Mutations in a minibinder against a cytosolic protein from Bacillaceae

An arginine in a loop of the target, a cytosolic protein from Bacillaceae, stands out among the acidic residues nearby. The rest of the site is largely strand, with hydrophobic patches bordered by charged side chains. The binder is a 63-residue minibinder that meets this surface with two helices. All structures and effects on binding described here are computational predictions, not measurements.

Target sequence: MGVVQAVKSLFSNHVETSDHHSDPTLKTHYYKTTAGNAFKQVHEMLKHMQGIEILAAYEERGEISLNVVKGRKAFVVITIINVRPLETAIDFSATTESKVVPVDFGFSKELVRTLYKSFDQKLIPISS

Starting binder sequence: MESLIEIVDELRKISANSLKALLEAVNRSGDGEENREAARYIHSIRKRQSRSFALIRYLLEKQ

Predicted complex (target, then binder):
């Protein structure tokens, strides 16, 4: 992964996780559980977090949307998808609201890392 | 504006249901390497569409 790609990511107002993300800390986490159980655990953790506002939570679709309202404001979508039996992916998409300064100096990435750390403690991660 | 949001919500539901059904069908058809690859690819599409519809809805509501 080259220096040019690292510099481009610093100037993004959007972060998302994926299976093949160039940043290892932003690769999708998978858990040995059902989508329903994962959704419940994630939703409960989010209800108790300060600095966020849950906008919608759809268990059947495995989707939670929220605003980060403390610090740098962001719109976040969390998807919780059972990809294979007992293999549930949790993914993040975060878009910051700053239009004048399109650079996200790692705020969105730190949010994702913090949430994954909490999920990894609460659920059973699958090594990929 | 309310009509646009209703359209987004309807398309969001149709898309999610269709891809969920496809994913379940792939998983029923087998557990081989090609099945796992297809399931991961369908998952990638599902999450991108879910995010895109949610963002579109969010932007429309802010107006």
């Amino acid at each position: 992964m080259g220096v040019v790609q690292a510099v481009k990511s610093l100037f993004s107002n959007h972060v998302e996780t994926s299976d093949h993300h160039s940043d290892p800390t932003l690769k999708t986490h998978y858990y040995k559980t059902t989508a329903g159980n994962a959704f419940k655990q994630v939703h409960e953790m989010l209800k108790h977090m300060q600095g966020i506002e849950i906008l919608a939570a759809y268990e059947e679709r495995g989707e939670i949307s929220l605003n980060v309202v403390k610090g740098r404001k962001a719109f976040v979508v969390i998807t919780i998808i059972n990809v294979r039996p007992l293999e549930t992916a949790i993914d993040f998409s975060a878009t910051t609201e700053s239009k004048v300064v399109p650079v996200d100096f790692g705020f969105s990435k730190e949010l994702v890392r913090t949430l994954y750390k909490s999920f990894d403690q609460k659920l059973i991660p699958i090594s990929s | 504006m309310e009509s646009l949001i209703e359209i987004v919500d309807e398309l969001r539901k149709i898309s999610a249901n269709s891809l969920k059904a496809l994913l379940e069908a792939v998983n029923r058809s087998g557990d081989g390497e090609e099945n796992r690859e297809a399931a991961r690819y369908i998952h990638s599409i599902r999450k991108r569409q879910s995010r895109s519809f949610a963002l579109i809805r969010y932007l429309l509501e802010k107006q």

Mutations are always in the binder. Each variant is made from and compared with the parent, the best design up to that point, and its mutations are carried forward only if it becomes the new parent.

R40I is expected to weaken binding. In helix 2, R40 forms salt bridges with target D19 and E87 and both hydrogen-bonds to and packs against target Y30. Isoleucine only grazes D19, Y30 and V83, and is probably too short and nonpolar for this acidic patch.

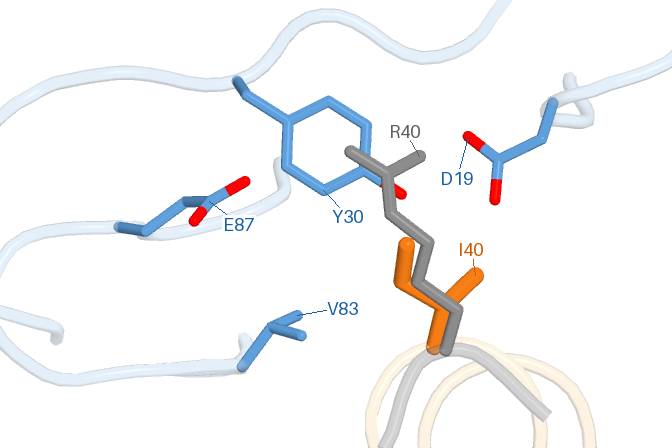
R40I near target D19, Y30, V83 and E87, with the old side chain gray, the new one orange and target residues blue. Only one of the repeated predictions is pictured each time, with dashes for its possible hydrogen bonds; a bond that most other predictions lack is treated as absent in the text.

For H43N/Y58T/K62R, the likely result is much worse binding. In the parent, H43 rests on target I81, V83 and A89 and hydrogen-bonds to D91, binder Y58 lies on target L55 and F75, and K62 pairs with target E97. The variant cannot be placed reliably on the target, and no single mutation in this helix 2 trio can be blamed.

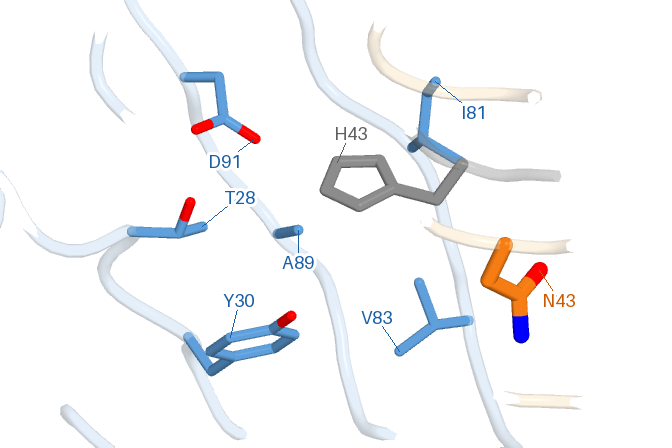
H43N with target T28, Y30, I81, V83, A89 and D91.

Following A54G, the modelled complex shows impaired binding. The methyl group of A54, in helix 2, packs against target F75 and V77, whereas glycine hardly reaches F75. Binder K47 also loses contact with target T28 and T79. Glycine plausibly leaves a gap and makes the helix less stable.

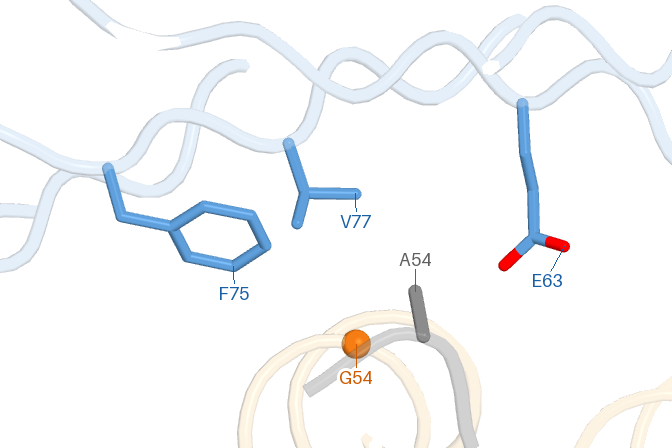
A54G with target E63, F75 and V77.

With K20Q in place, the target is predicted to be engaged better than by the parent. K20, in helix 1, only brushes target E60, while glutamine hydrogen-bonds to the backbone of target N82. This bond appears to outweigh the lost packing of binder R51 on target H14. The variant becomes the parent.

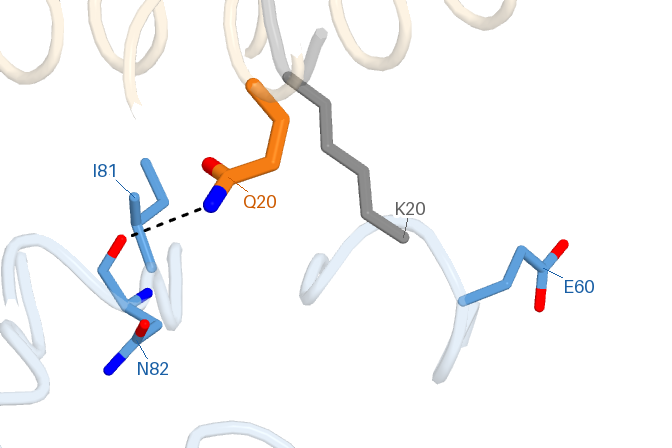
K20Q with target E60, I81 and N82.

The mutation K13T gives a tighter computed hold on the target. K13, in helix 1, makes only glancing contact with the loop arginine, target R61. Threonine hydrogen-bonds to it and removes a positive charge from its vicinity, either of which could help. Binder R12 now packs on R61, and N27 on target P85. K13T is carried forward.

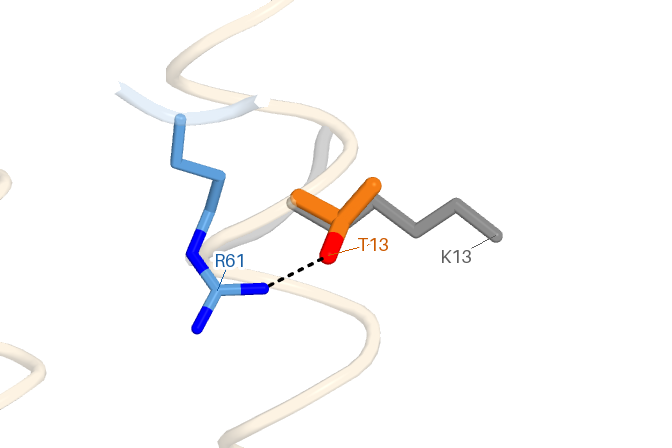
K13T with target R61.

Q20H is expected to weaken binding. The hydrogen bond to the target N82 backbone disappears, and histidine finds no stable contact in its place. Its rigid ring probably cannot put a polar atom where the glutamine amide sits.

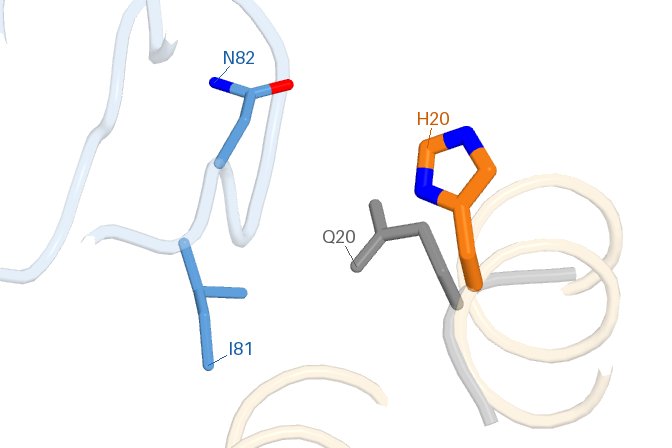
Q20H with target I81 and N82.

For Q20N, the prediction is worse binding. Asparagine keeps the amide but makes no lasting contact with the target, presumably because it is one methylene too short to reach N82. A hydrogen bond gained between binder Y58 and target E97 does not compensate.

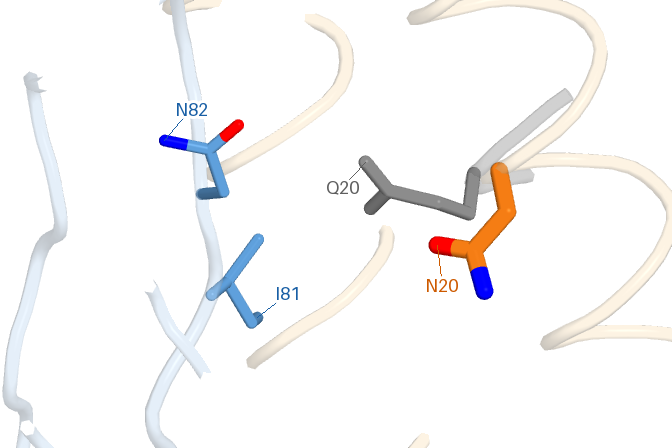
Q20N with target I81 and N82.

Following H43R, the modelled complex shows impaired binding. Arginine keeps the packing of histidine on target I81, V83 and A89, forms salt bridges with D19 and D91 and hydrogen-bonds to Y30. However, binder R40 loses its own salt bridge to D19, and N27 no longer packs on target R84 and P85. The large new side chain may gain its contacts at the expense of others.

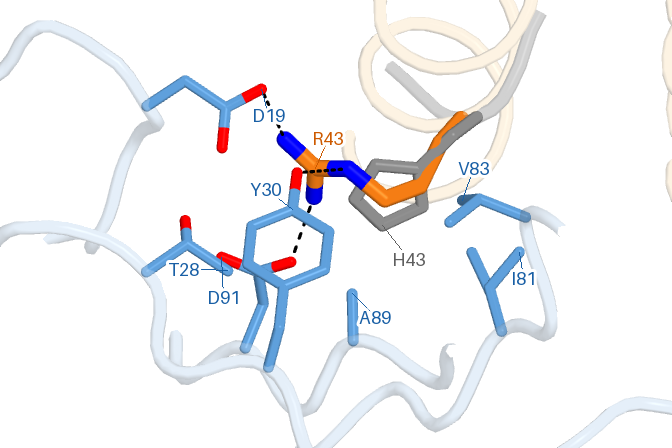
H43R with target D19, T28, Y30, I81, V83, A89 and D91.

With A16R/N27Q in place, the target is predicted to be engaged far worse than by the parent. In helix 1 of the parent, A16 packs on target R61, and N27 hydrogen-bonds to the target V83 backbone while resting on R84 and P85. The variant has no dependable binding mode. Repulsion from R61 and an overlong amide are both possible causes, and they cannot be separated here.

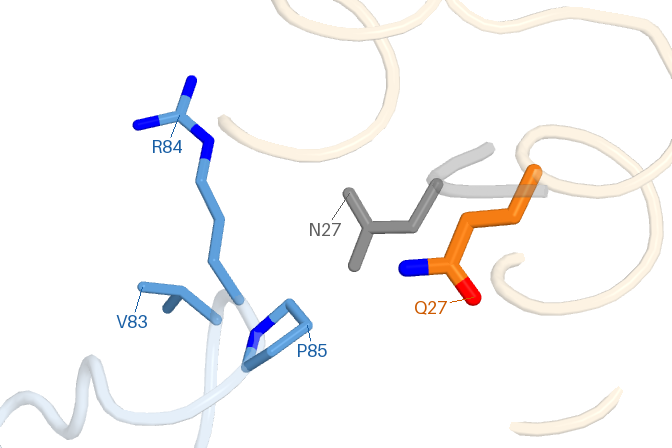
N27Q with target V83, R84 and P85.

The mutation L55N gives a much looser computed hold. Binder L55, in helix 2, packs against target F75 and T95, but asparagine only skims F75 and V77, and the neighbouring A54 also loses F75. A polar amide seems a poor substitute for leucine against an aromatic ring.

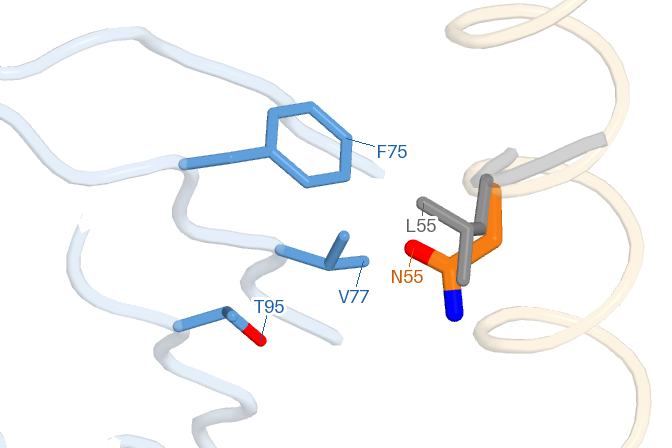
L55N with target F75, V77 and T95.

Q20L is expected to weaken binding greatly. Leucine cannot hydrogen-bond to the target N82 backbone and makes no other persistent contact, and binder K47 comes away from target T79. Together, the variants at position 20 suggest that both the reach and the amide of glutamine matter, although the contacts do not explain why leucine costs so much.

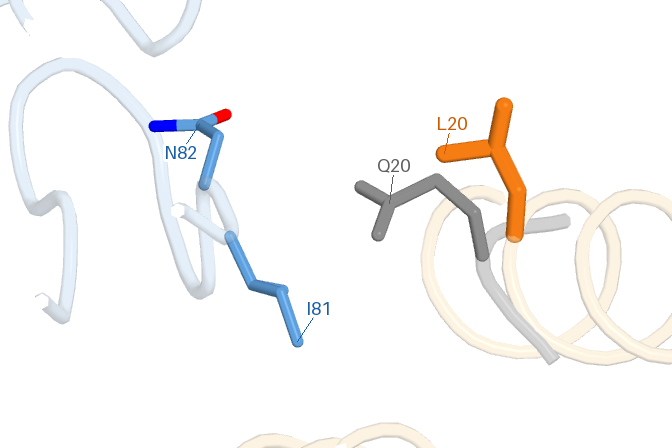
Q20L with target I81 and N82.

For L23I/R51A, the likely result is better binding. In helix 1, isoleucine packs on target V83 as leucine does. In helix 2, R51 gives up a salt bridge with target E16 and packing on S93, and alanine rests on V77 instead. Binder R48 takes over the pairing with E16, which may make R51 dispensable, while R40 and K47 lose salt bridges to target D19 and D91, respectively. The contacts do not clearly account for the gain, and both mutations pass into the new parent.

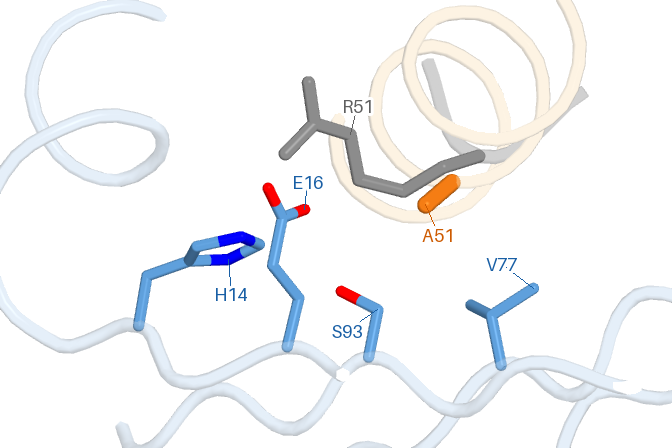
R51A with target H14, E16, V77 and S93.

Following R12A/H43K/S44E, the modelled complex shows improved binding. Alanine at position 12 still packs on target R61, losing a salt bridge to E63 but also the like-charge encounter with R61, which now pairs with binder D9. K43 retains the packing on target I81, V83 and A89, forms salt bridges with D19 and D91 and hydrogen-bonds to T28 and Y30. Whereas S44 has no stable contact, E44 lies against target S18 and D19 and hydrogen-bonds to the D19 backbone, despite the nearby negative charges of D19 and D91. Better charge matching is a plausible explanation, but no mutation is isolated. All three are carried forward.

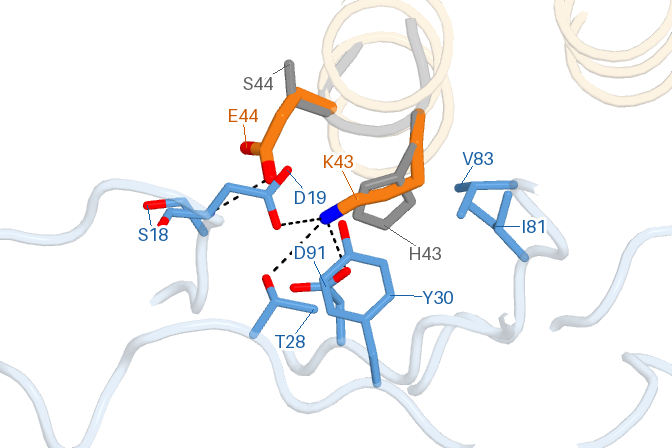
H43K and S44E with target S18, D19, T28, Y30, I81, V83 and D91.

With I23V/K43Q in place, the target is predicted to be engaged worse than by the parent. Valine still packs on target V83. Glutamine keeps the hydrophobic contacts of K43 and hydrogen-bonds to target D91, but the salt bridges are gone, as are the bonds to T28 and Y30. Binder E44 also leaves target S18 and D19. Lysine may be needed to hold E44 among these acids, though a cost from the smaller valine cannot be excluded.

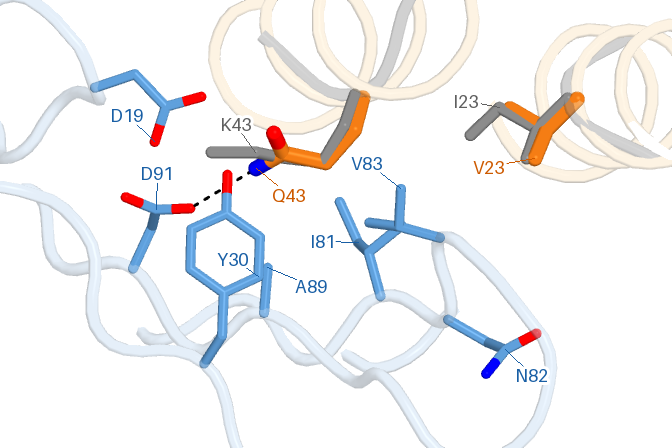
K43Q and I23V with target D19, Y30, I81, N82, V83, A89 and D91.

The pair I23W/Y58H gives a much looser computed hold. Tryptophan packs on target N82 and V83 and hydrogen-bonds to their backbone, while binder Q20 and N27 lose their bonds to those same residues. Histidine at position 58 keeps target F75 but loses the contacts of tyrosine with target L55 and E97. Either displacement by the bulky indole or the smaller ring at 58 could be responsible.

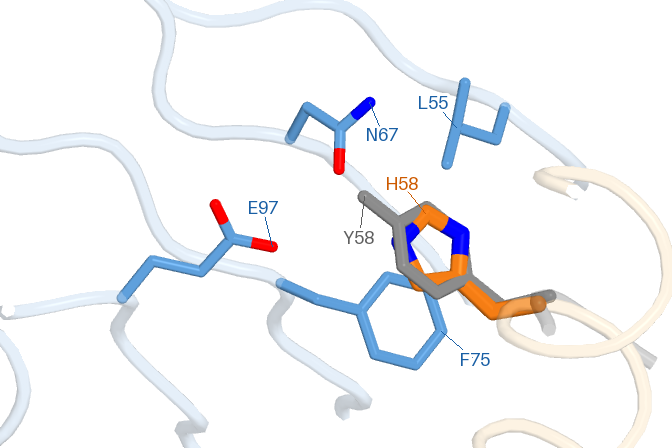
Y58H with target L55, N67, F75 and E97.

R46Y is expected to leave binding about as it is. Like arginine, tyrosine at this helix 2 position packs on target I81 and hydrogen-bonds to the R61 backbone, so a positive charge seems unnecessary here. The parent retains R46.

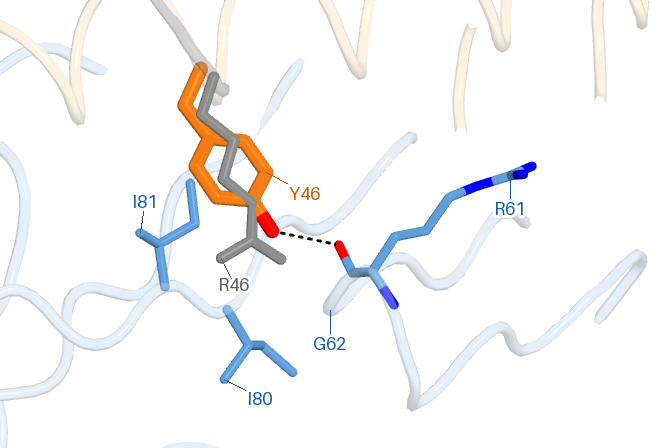
R46Y with target R61, G62, I80 and I81.

For A12F, the prediction is worse binding. Phenylalanine packs on target R61 as alanine does, but binder A16 loses its contact with R61, and T13 and N17 pick up target E60. The large ring may shift helix 1 against the loop. The parent retains A12.

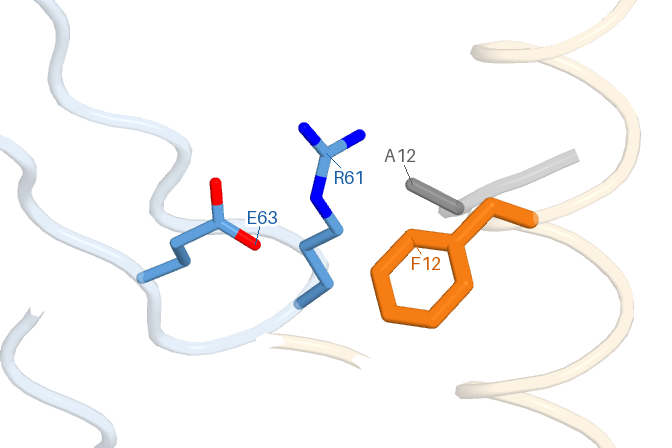
A12F with target R61 and E63.

The best design overall carries R12A/K13T/K20Q/L23I/H43K/S44E/R51A. It is predicted to bind far better than the starting design, with a confidently modelled interface.

Final binder sequence: MESLIEIVDELATISANSLQALIEAVNRSGDGEENREAARYIKEIRKRQSASFALIRYLLEKQ

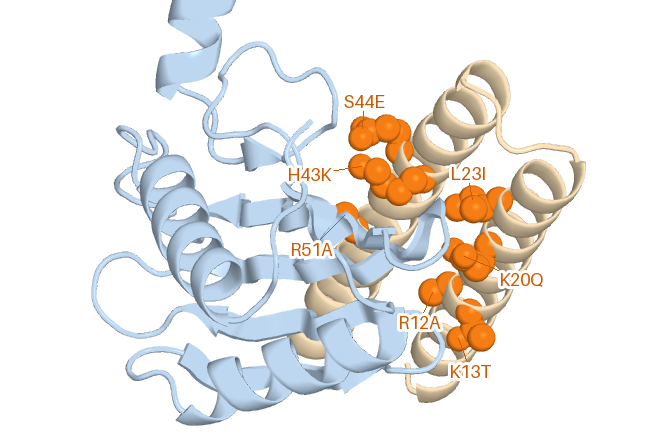
The final complex, with the target pale blue, the binder pale orange and side chains that differ from the start as orange spheres.

Along helix 1, the predictions favor small, uncharged side chains at binder positions 12, 13 and 16 around target R61, with D9 supplying a counter-charge. Glutamine at 20 and asparagine at 27 bond to the target backbone at N82 and V83, and a medium aliphatic residue at 23 covers V83. Glutamine is preferred to lysine, histidine, asparagine and leucine at 20. A large ring is disfavored at 12, and possibly at 23.

Along helix 2, the predictions favor arginine at 40 and lysine at 43 facing target D19, Y30, E87 and D91, with E44 alongside, although the support for K43 and E44 comes from combined mutations. Position 46 accepts arginine or tyrosine, and 51 can be alanine. Binder A54, L55 and Y58 cover the hydrophobic patch of target V77, F75 and L55, with K62 pairing with target E97 at its edge. The models argue against isoleucine at 40, arginine at 43, glycine at 54 and a polar amide at 55, and against side chains whose new contacts displace those of their neighbours.